# Nanobody variants against CutA

The target was the divalent-cation tolerance protein CutA from unclassified Candidatus Saccharibacteria.

Target sequence: MSRFCQVWLTVGDKDQADKIASVLLAKQLVACVRQIPTSSDFRWKGKVEHSDEIILLMESSLELFENIEEEVTKLHKYDTFVLEATPISSISKSAQKWLKDELKNV

Starting nanobody, numbered sequentially along the chain: QVQLVETGGGLVQPGGSLKLSCAASGSISSFYEMGWYRQAPGKQRELVATMFSDGSTYSEDSVKGRFTISRDNAKNTVYLQMNSLKPEDTAVYYCNARFRPRSLDNYWGQGTQVTVSS

Predicted starting complex, target first:
């Protein structure tokens, strides 16, 4: 079973997205950050809200998830944020080598 | 092409202070990010502190409260004030800069040795 995963984080603006991406890449906690503009509808404090946001889609490993959460907690403007990891069941051989080479050893 | 030159390293006693400087050649006003990494013998290079173009900063937990990153835009220079130095801070300190967010075009200095020893 692969230990590699996709990590998902939604942030409220481009400036936050860029800073979080910069720190996570510099610390080798993620190998890649894709920024995907999105429109979100969500429940918040009893109401439905709408916001234009950015999804950070990242490749990492399950062993690094807590480290990622620690860094995001320092950098995210919101006290409540959704950080999720989804295990990767299959990945191309060259990408597997790339992830192994670029991620921080735990 | 940008060249980065670090100065200010040296030998210091535990509890002492040093101030590192990183001077950039060429135009630096458009740097998105400038910062400091360090590498101890036998270890991977690690981020220490960085400053973004809007002046906001990030510092690694192990140095937070002890190290302060600052910038003099007129001199195209970034500083790392290192206080309360510990033996585990011993490393070669490298300056890094990039012009664009998440750019692969990173620029590195040659490094300056910091040794904390009694």
């Amino acid at each position: 079973m692969s230990r590699f995963c996709q990590v998902w984080l939604t942030v409220g603006d481009k400036d936050q997205a860029d800073k979080i991406a910069s720190v996570l890449l510099a610390k080798q906690l993620v190998a890649c950050v894709r920024q995907i503009p999105t429109s979100s509808d969500f429940r918040w404090k009893g109401k439905v809200e709408h916001s234009d946001e950015i999804i950070l889609l990242m490749e990492s490993s399950l062993e690094l998830f807590e480290n990622i959460e620690e860094e995001v907690t320092k950098l995210h403007k919101y006290d409540t944020f959704v950080l999720e990891a989804t295990p990767i069941s299959s990945i191309s051989k060259s990408a597997q080598k790339w992830l192994k080479d670029e991620l921080k050893n735990v | 092409q940008v060249q980065l030159v670090e100065t200010g390293g040296g030998l210091v006693q535990p509890g002492g202070s040093l101030k590192l400087s990183c001077a950039a050649s060429g135009s630096i006003s458009s740097f998105y990010e400038m910062g400091w990494y360090r590498q101890a013998p036998g270890k991977q290079r690690e981020l220490v502190a960085t400053m973004f173009s809007d002046g906001s900063t990030y510092s690694e937990d192990s140095v937070k409260g002890r190290f302060t990153i600052s910038r003099d835009n007129a001199k195209n220079t970034v500083y790392l004030q290192m206080n309360s130095l510990k033996p585990e801070d011993t490393a070669v300190y490298y300056c890094n800069a990039r012009f664009r967010p998440r750019s692969l075009d990173n620029y590195w200095g040659q490094g300056t040795q910091v040794t904390v020893s009694s």

All structures and effects on binding described here were computed, and none was measured.

## Variant 1

Phenylalanine was put in place of Asp54 (CDR2), and tryptophan in place of Arg102 (CDR3). Asp54 had formed a salt bridge with target Lys19, close to Asp15; Arg102 had rested against target Gln35, near Lys14. The variant was predicted to bind much more weakly than the starting sequence and could not be placed reliably. Relieving two like-charge pairings may not have repaid the lost salt bridge.

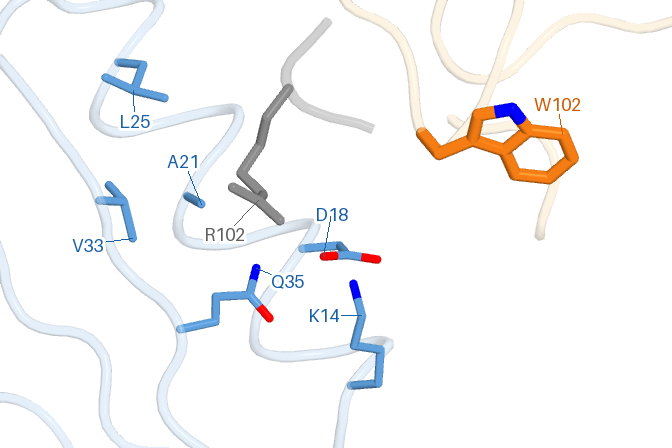
Tryptophan in place of Arg102, overlaid on the parent pose near target Lys14, Asp18 and Gln35 (old side chain gray, new orange, target blue). In every panel, a dashed line is a polar contact in that particular model; the description keeps to bonds found in a majority of the models.

## Variant 2

Glutamate stood in place of Asp54, and threonine in place of Ser56 (CDR2), which had hydrogen-bonded to target Lys19. This was a far poorer predicted binder, with an uncertain pose. Both replacements preserved the chemistry, so added length or branching may have disturbed the fit around that lysine.

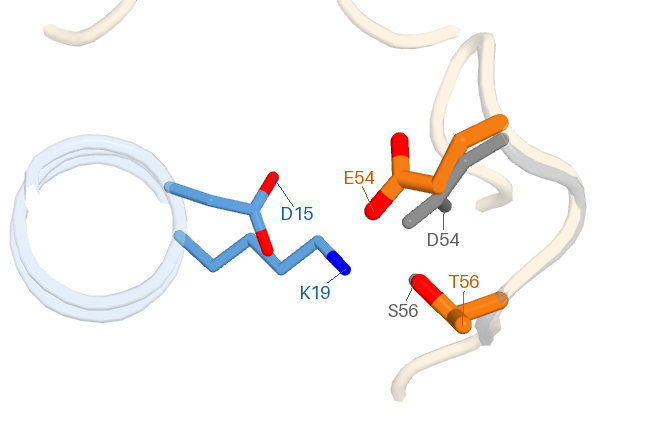
Glutamate 54 and threonine 56 overlaid on the parent pose, with target Asp15 and Lys19.

## Variant 3

CDR2 received asparagine in place of Phe52, arginine in place of Asp54 and phenylalanine in place of Tyr58. Phe52 had packed against target Lys19 and Ser22, while Tyr58 had touched target Val23 and hydrogen-bonded to Lys27 and Glu71. Weaker binding was predicted, with no dependable pose. Lost packing, lost hydrogen bonds or a positive charge facing target Lys19 could each have contributed.

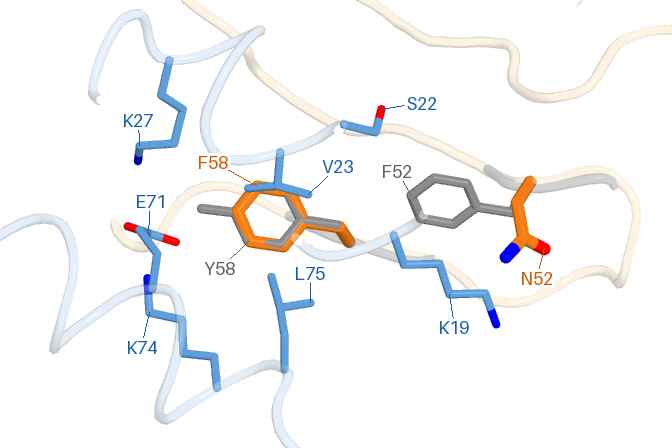
Asparagine 52 and phenylalanine 58 overlaid on the parent pose, with target Lys19, Val23, Lys27 and Glu71.

## Variant 4

Three residues that contacted target Lys19 changed together: proline in place of Phe52, tyrosine in place of Asp54 and threonine in place of Ser56. The result was a poorer predicted binder whose position remained unresolved. Removing both the ring and the negative charge beside that lysine was a plausible cause.

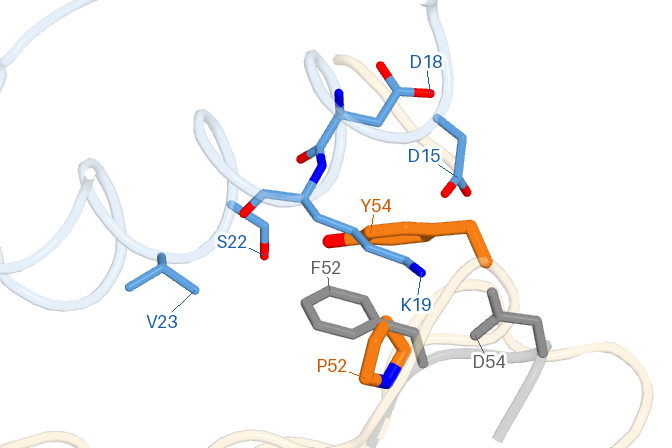
Proline 52 and tyrosine 54 overlaid on the parent pose, with target Asp15, Lys19 and Ser22.

## Variant 5

Arginine was introduced in place of Tyr32 (CDR1), which had only grazed target Asp18 and Lys19. Two partners of that lysine also changed, with tyrosine in place of Asp54 and glutamine in place of Ser56. The variant was predicted to bind far more weakly, and no reliable arrangement emerged. Removing an acid while adding a base may have made the surface less welcoming to target Lys19.

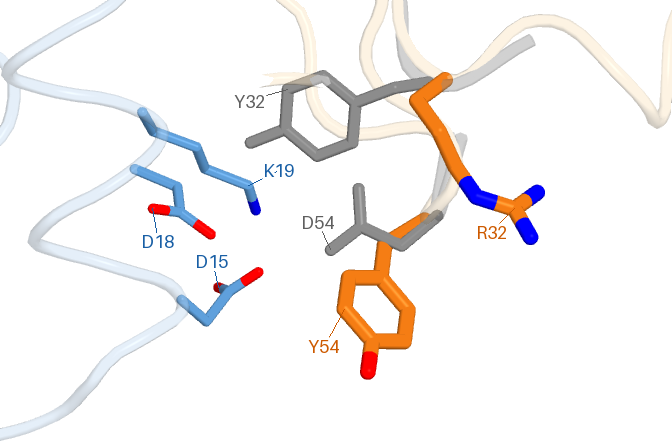
Arginine 32 and tyrosine 54 overlaid on the parent pose, with target Asp15, Asp18 and Lys19.

## Variant 6

Lysine in place of Tyr58 removed the side chain that had linked target Val23, Lys27 and Glu71. This alone gave a much poorer predicted binder, without a trustworthy pose. A flexible, charged chain presumably could not reproduce the ring's packing and the hydroxyl's two hydrogen bonds.

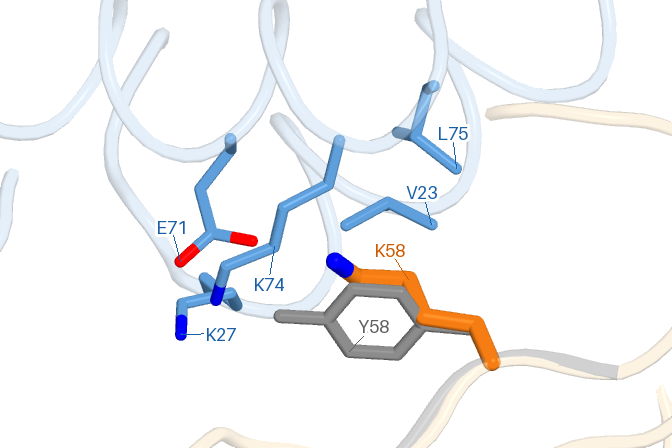
Lysine 58 overlaid on the parent pose, with target Val23, Lys27 and Glu71.

## Variant 7

This variant combined threonine in place of Ser56, a partner of target Lys19, with phenylalanine in place of Tyr58, a partner of target Lys27 and Glu71. Predicted binding was much weaker and the pose uncertain. The missing tyrosine hydroxyl was a likely factor, although the threonine could also have been responsible.

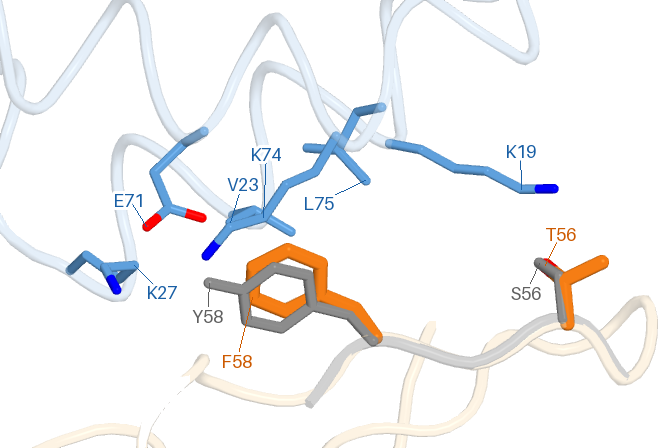
Threonine 56 and phenylalanine 58 overlaid on the parent pose, with target Lys19, Lys27 and Glu71.

## Variant 8

Tyrosine was tested in place of Ser56, the small hydrogen-bonding partner of target Lys19. Predicted binding was essentially unchanged, and the starting sequence remained the parent. The ring packed against target Lys19 and Leu75, apparently offsetting the lost hydrogen bond.

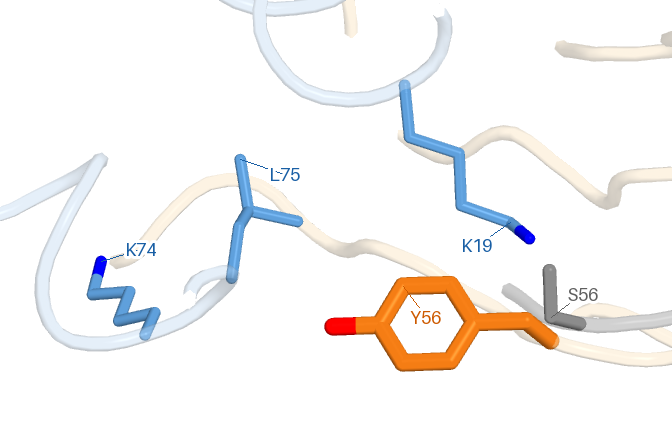
Tyrosine in place of Ser56, with target Lys19, Lys74 and Leu75.

## Variant 9

Phenylalanine in place of Tyr32 removed the hydroxyl from a ring that had brushed target Asp18 and Lys19. The variant was predicted to bind more tightly and became the parent sequence. Phe32 packed against target Asp18, although the nanobody's Phe52 lost contact with target Ser22. Without its hydroxyl, the ring may have settled more closely against the helix.

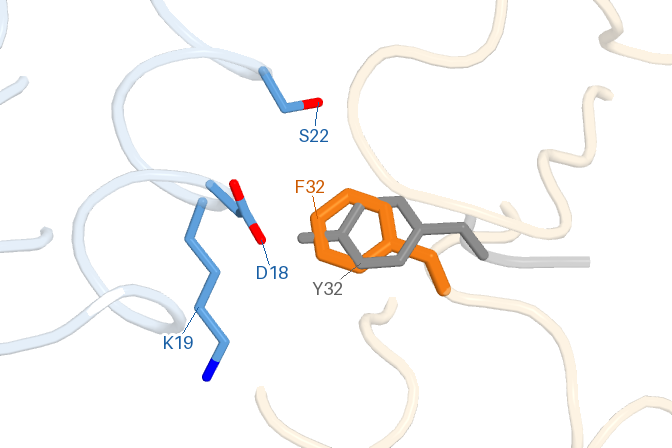
Phenylalanine in place of Tyr32, with target Asp18, Lys19 and Ser22.

## Variant 10

Tyrosine was put in place of Phe52, which now rested only on target Lys19. The variant was a far poorer predicted binder than the parent sequence and lacked a credible pose. The added hydroxyl may have clashed or been buried without a partner.

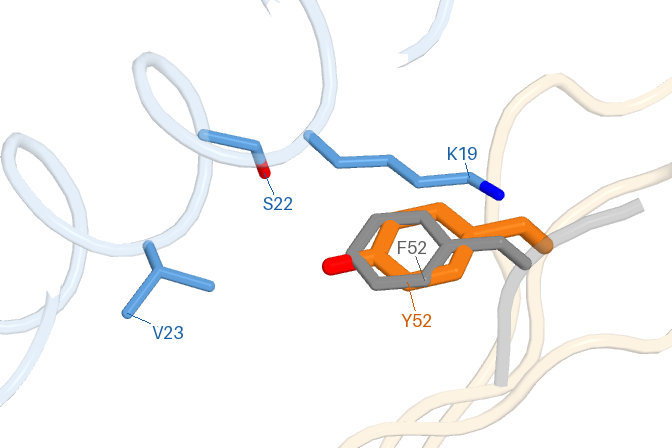
Tyrosine in place of Phe52, with target Lys19, Ser22 and Val23.

## Variant 11

The replacements were tryptophan in place of Phe52, isoleucine in place of Thr57 (CDR2) and histidine in place of Arg102. Phe52 had touched target Lys19, Thr57 had made no lasting contact, and Arg102 had lain on target Gln35 near Lys14. Tighter binding was predicted, and all three were carried forward. Trp52 reached target Val23 as well as Lys19, His102 hydrogen-bonded to target Asp18 and Gln35, and Ile57 stayed out of contact. Broader packing and reduced charge repulsion may both have helped, but no replacement was tested alone.

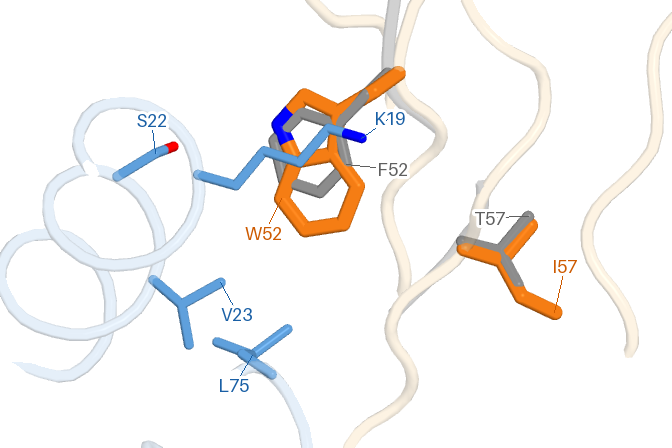
Tryptophan 52 and isoleucine 57, with target Lys19, Val23 and Leu75.

## Variant 12

CDR1 received histidine in place of Phe32, which had packed on target Asp18, and aspartate in place of Glu33, which had hydrogen-bonded to target Ser22. The variant was predicted to bind much more weakly. His32 kept the packing, but Asp33 made no steady contact. Elsewhere in the nanobody, Arg98 (CDR3) lost a hydrogen bond to target Ser22, and framework Glu60 stopped packing against target Lys27. The more polar ring, the shorter acid or both may have unsettled the interface.

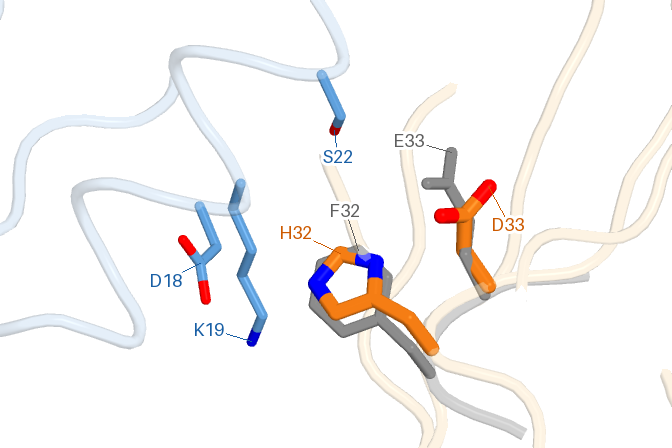
Histidine 32 and aspartate 33, with target Asp18, Lys19 and Ser22.

## Variant 13

Proline in place of Glu33 removed a hydrogen-bonding partner of target Ser22. A much poorer predicted binder resulted. Pro33 scarcely reached that serine, and the nanobody lost the hydrogen bonds from Arg98 to target Ser22 and from Tyr58 to target Lys27. Its Glu60 also stopped packing on target Lys27 and approached the like-charged Glu71. Such scattered changes suggested that proline had distorted the backbone and shifted the binder.

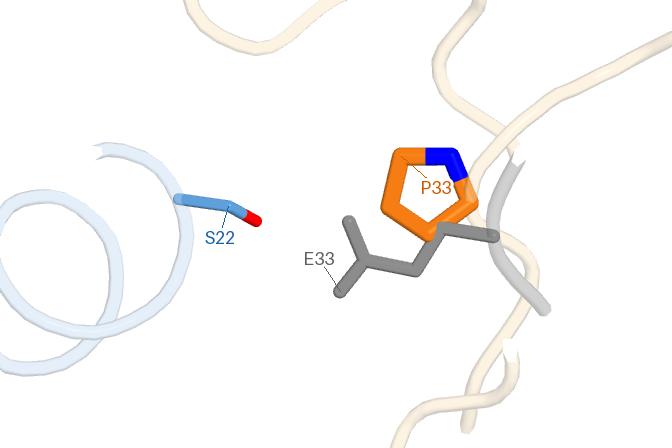
Proline in place of Glu33, with target Ser22.

## Variant 14

Serine stood in place of Glu33, the partner of target Ser22, and valine in place of Met34 (CDR1), which had no steady contact. Predicted binding was about equal to that of the parent sequence, which was retained. Neither new residue engaged the target. The nanobody's Arg98 lost its bond to target Ser22 and its Glu60 neared target Glu71, but Phe32 gained packing on that serine. The Glu33 hydrogen bond thus seemed dispensable, unless the valine had compensated.

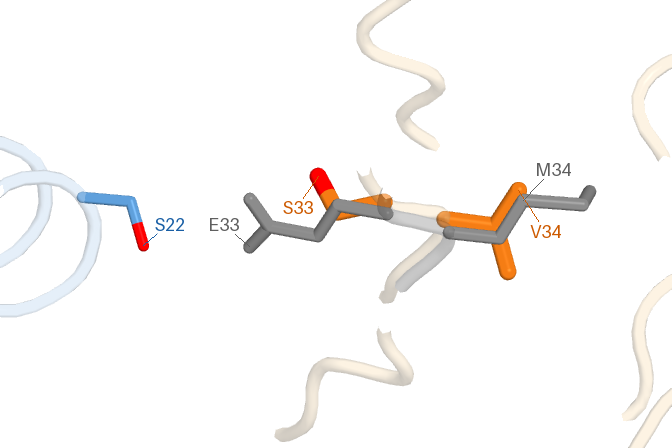
Serine 33 and valine 34, with target Ser22.

## Variant 15

Histidine was introduced in place of Tyr58, and methionine in place of Pro101 (CDR3). The tyrosine had engaged target Val23, Lys27 and Glu71, and the proline target Asp18. The variant was predicted to bind far more weakly. His58 retained only target Val23, whereas Met101 spread across target Asp18, Ala21 and Ser22. The nanobody's Phe32, Glu60 and Arg98 changed contacts as in variant 14. The extra packing probably could not make up for the lost hydrogen bonds.

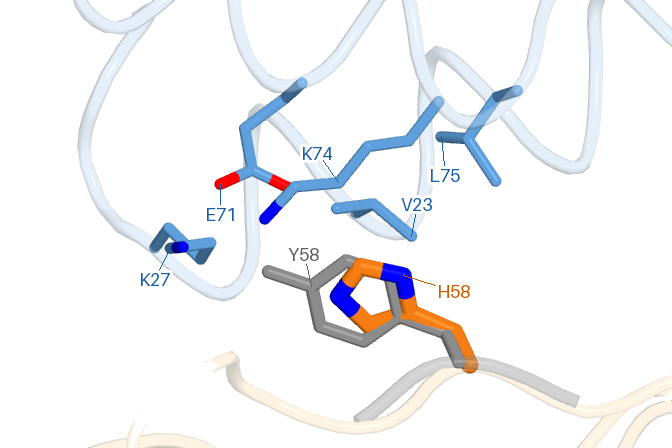
Histidine in place of Tyr58, with target Val23, Lys27 and Glu71.

## Variant 16

Valine in place of Met34 was paired with proline in place of Phe99 (CDR3); neither original residue had touched the target consistently. This was a better predicted binder, and both replacements were kept. Neither made direct contact, but the nanobody's Phe32 gained packing on target Ser22. The contacts explained little, and an indirect effect on loop shape was possible.

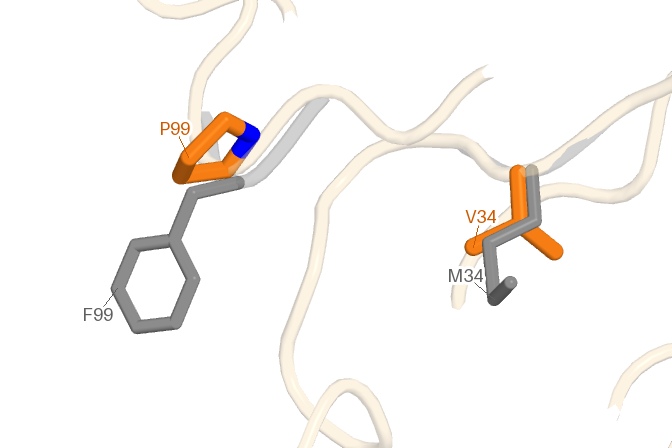
Valine 34 and proline 99, with no target residue near enough to be drawn.

## Variant 17

Leucine was put in place of Phe32, which had covered target Asp18 and Ser22, and valine in place of Tyr58, which had engaged target Val23, Lys27 and Glu71. Much weaker binding was predicted, and the pose was undetermined. The aliphatic side chains probably offered too little surface, and valine could not supply the tyrosine's hydrogen bonds.

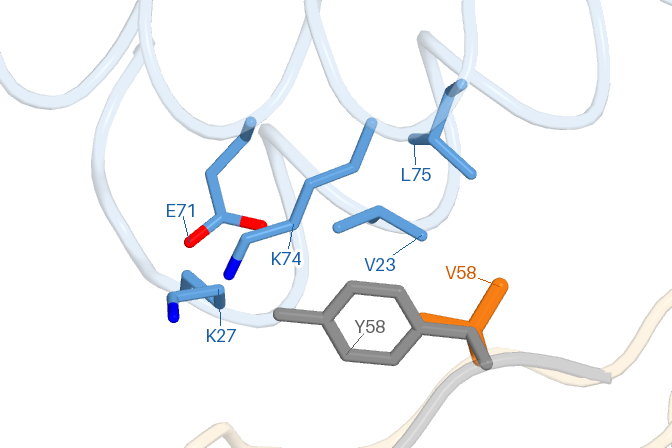
Valine 58 overlaid on the parent pose, with target Val23, Lys27 and Glu71.

## Final design and target preferences

Variant 16 was the best design and a far better predicted binder than the starting nanobody, although its interface was modelled with only moderate confidence. It carried Phe32, Val34, Trp52, Ile57, Pro99 and His102.

Final sequence: QVQLVETGGGLVQPGGSLKLSCAASGSISSFFEVGWYRQAPGKQRELVATMWSDGSIYSEDSVKGRFTISRDNAKNTVYLQMNSLKPEDTAVYYCNARPRPHSLDNYWGQGTQVTVSS

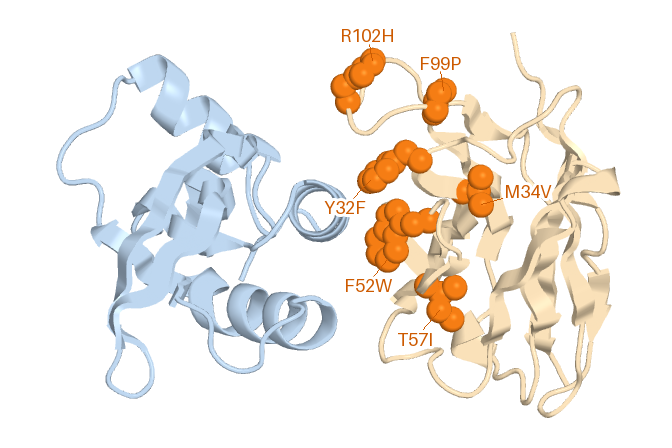
The final complex, with the target pale blue, the nanobody pale orange and side chains differing from the start as orange spheres.

The predictions favored aromatic packing against the target's helices, with nanobody Phe32 on target Asp18 and Ser22, and Trp52 on target Lys19, Val23 and Leu75. They also favored keeping Tyr58, whose ring and hydroxyl together engaged target Val23, Lys27 and Glu71.

Acidic nanobody residues met the target's lysines: Asp54 paired with Lys19, and the untested framework residues Glu60 and Asp61 with Lys27 and Lys74, respectively. Nanobody Glu33 and Arg98 hydrogen-bonded to target Ser22, and Pro101 rested on target Asp18, while His102 kept no steady contact in the final model. Nanobody position 56 accepted serine or tyrosine.

The clearest replacements to avoid were tyrosine at nanobody position 52, proline at 33 and lysine at 58. Every variant that lacked Asp54 or Tyr58, or carried Thr56, was also a poorer predicted binder, although nearly all of these combined several replacements.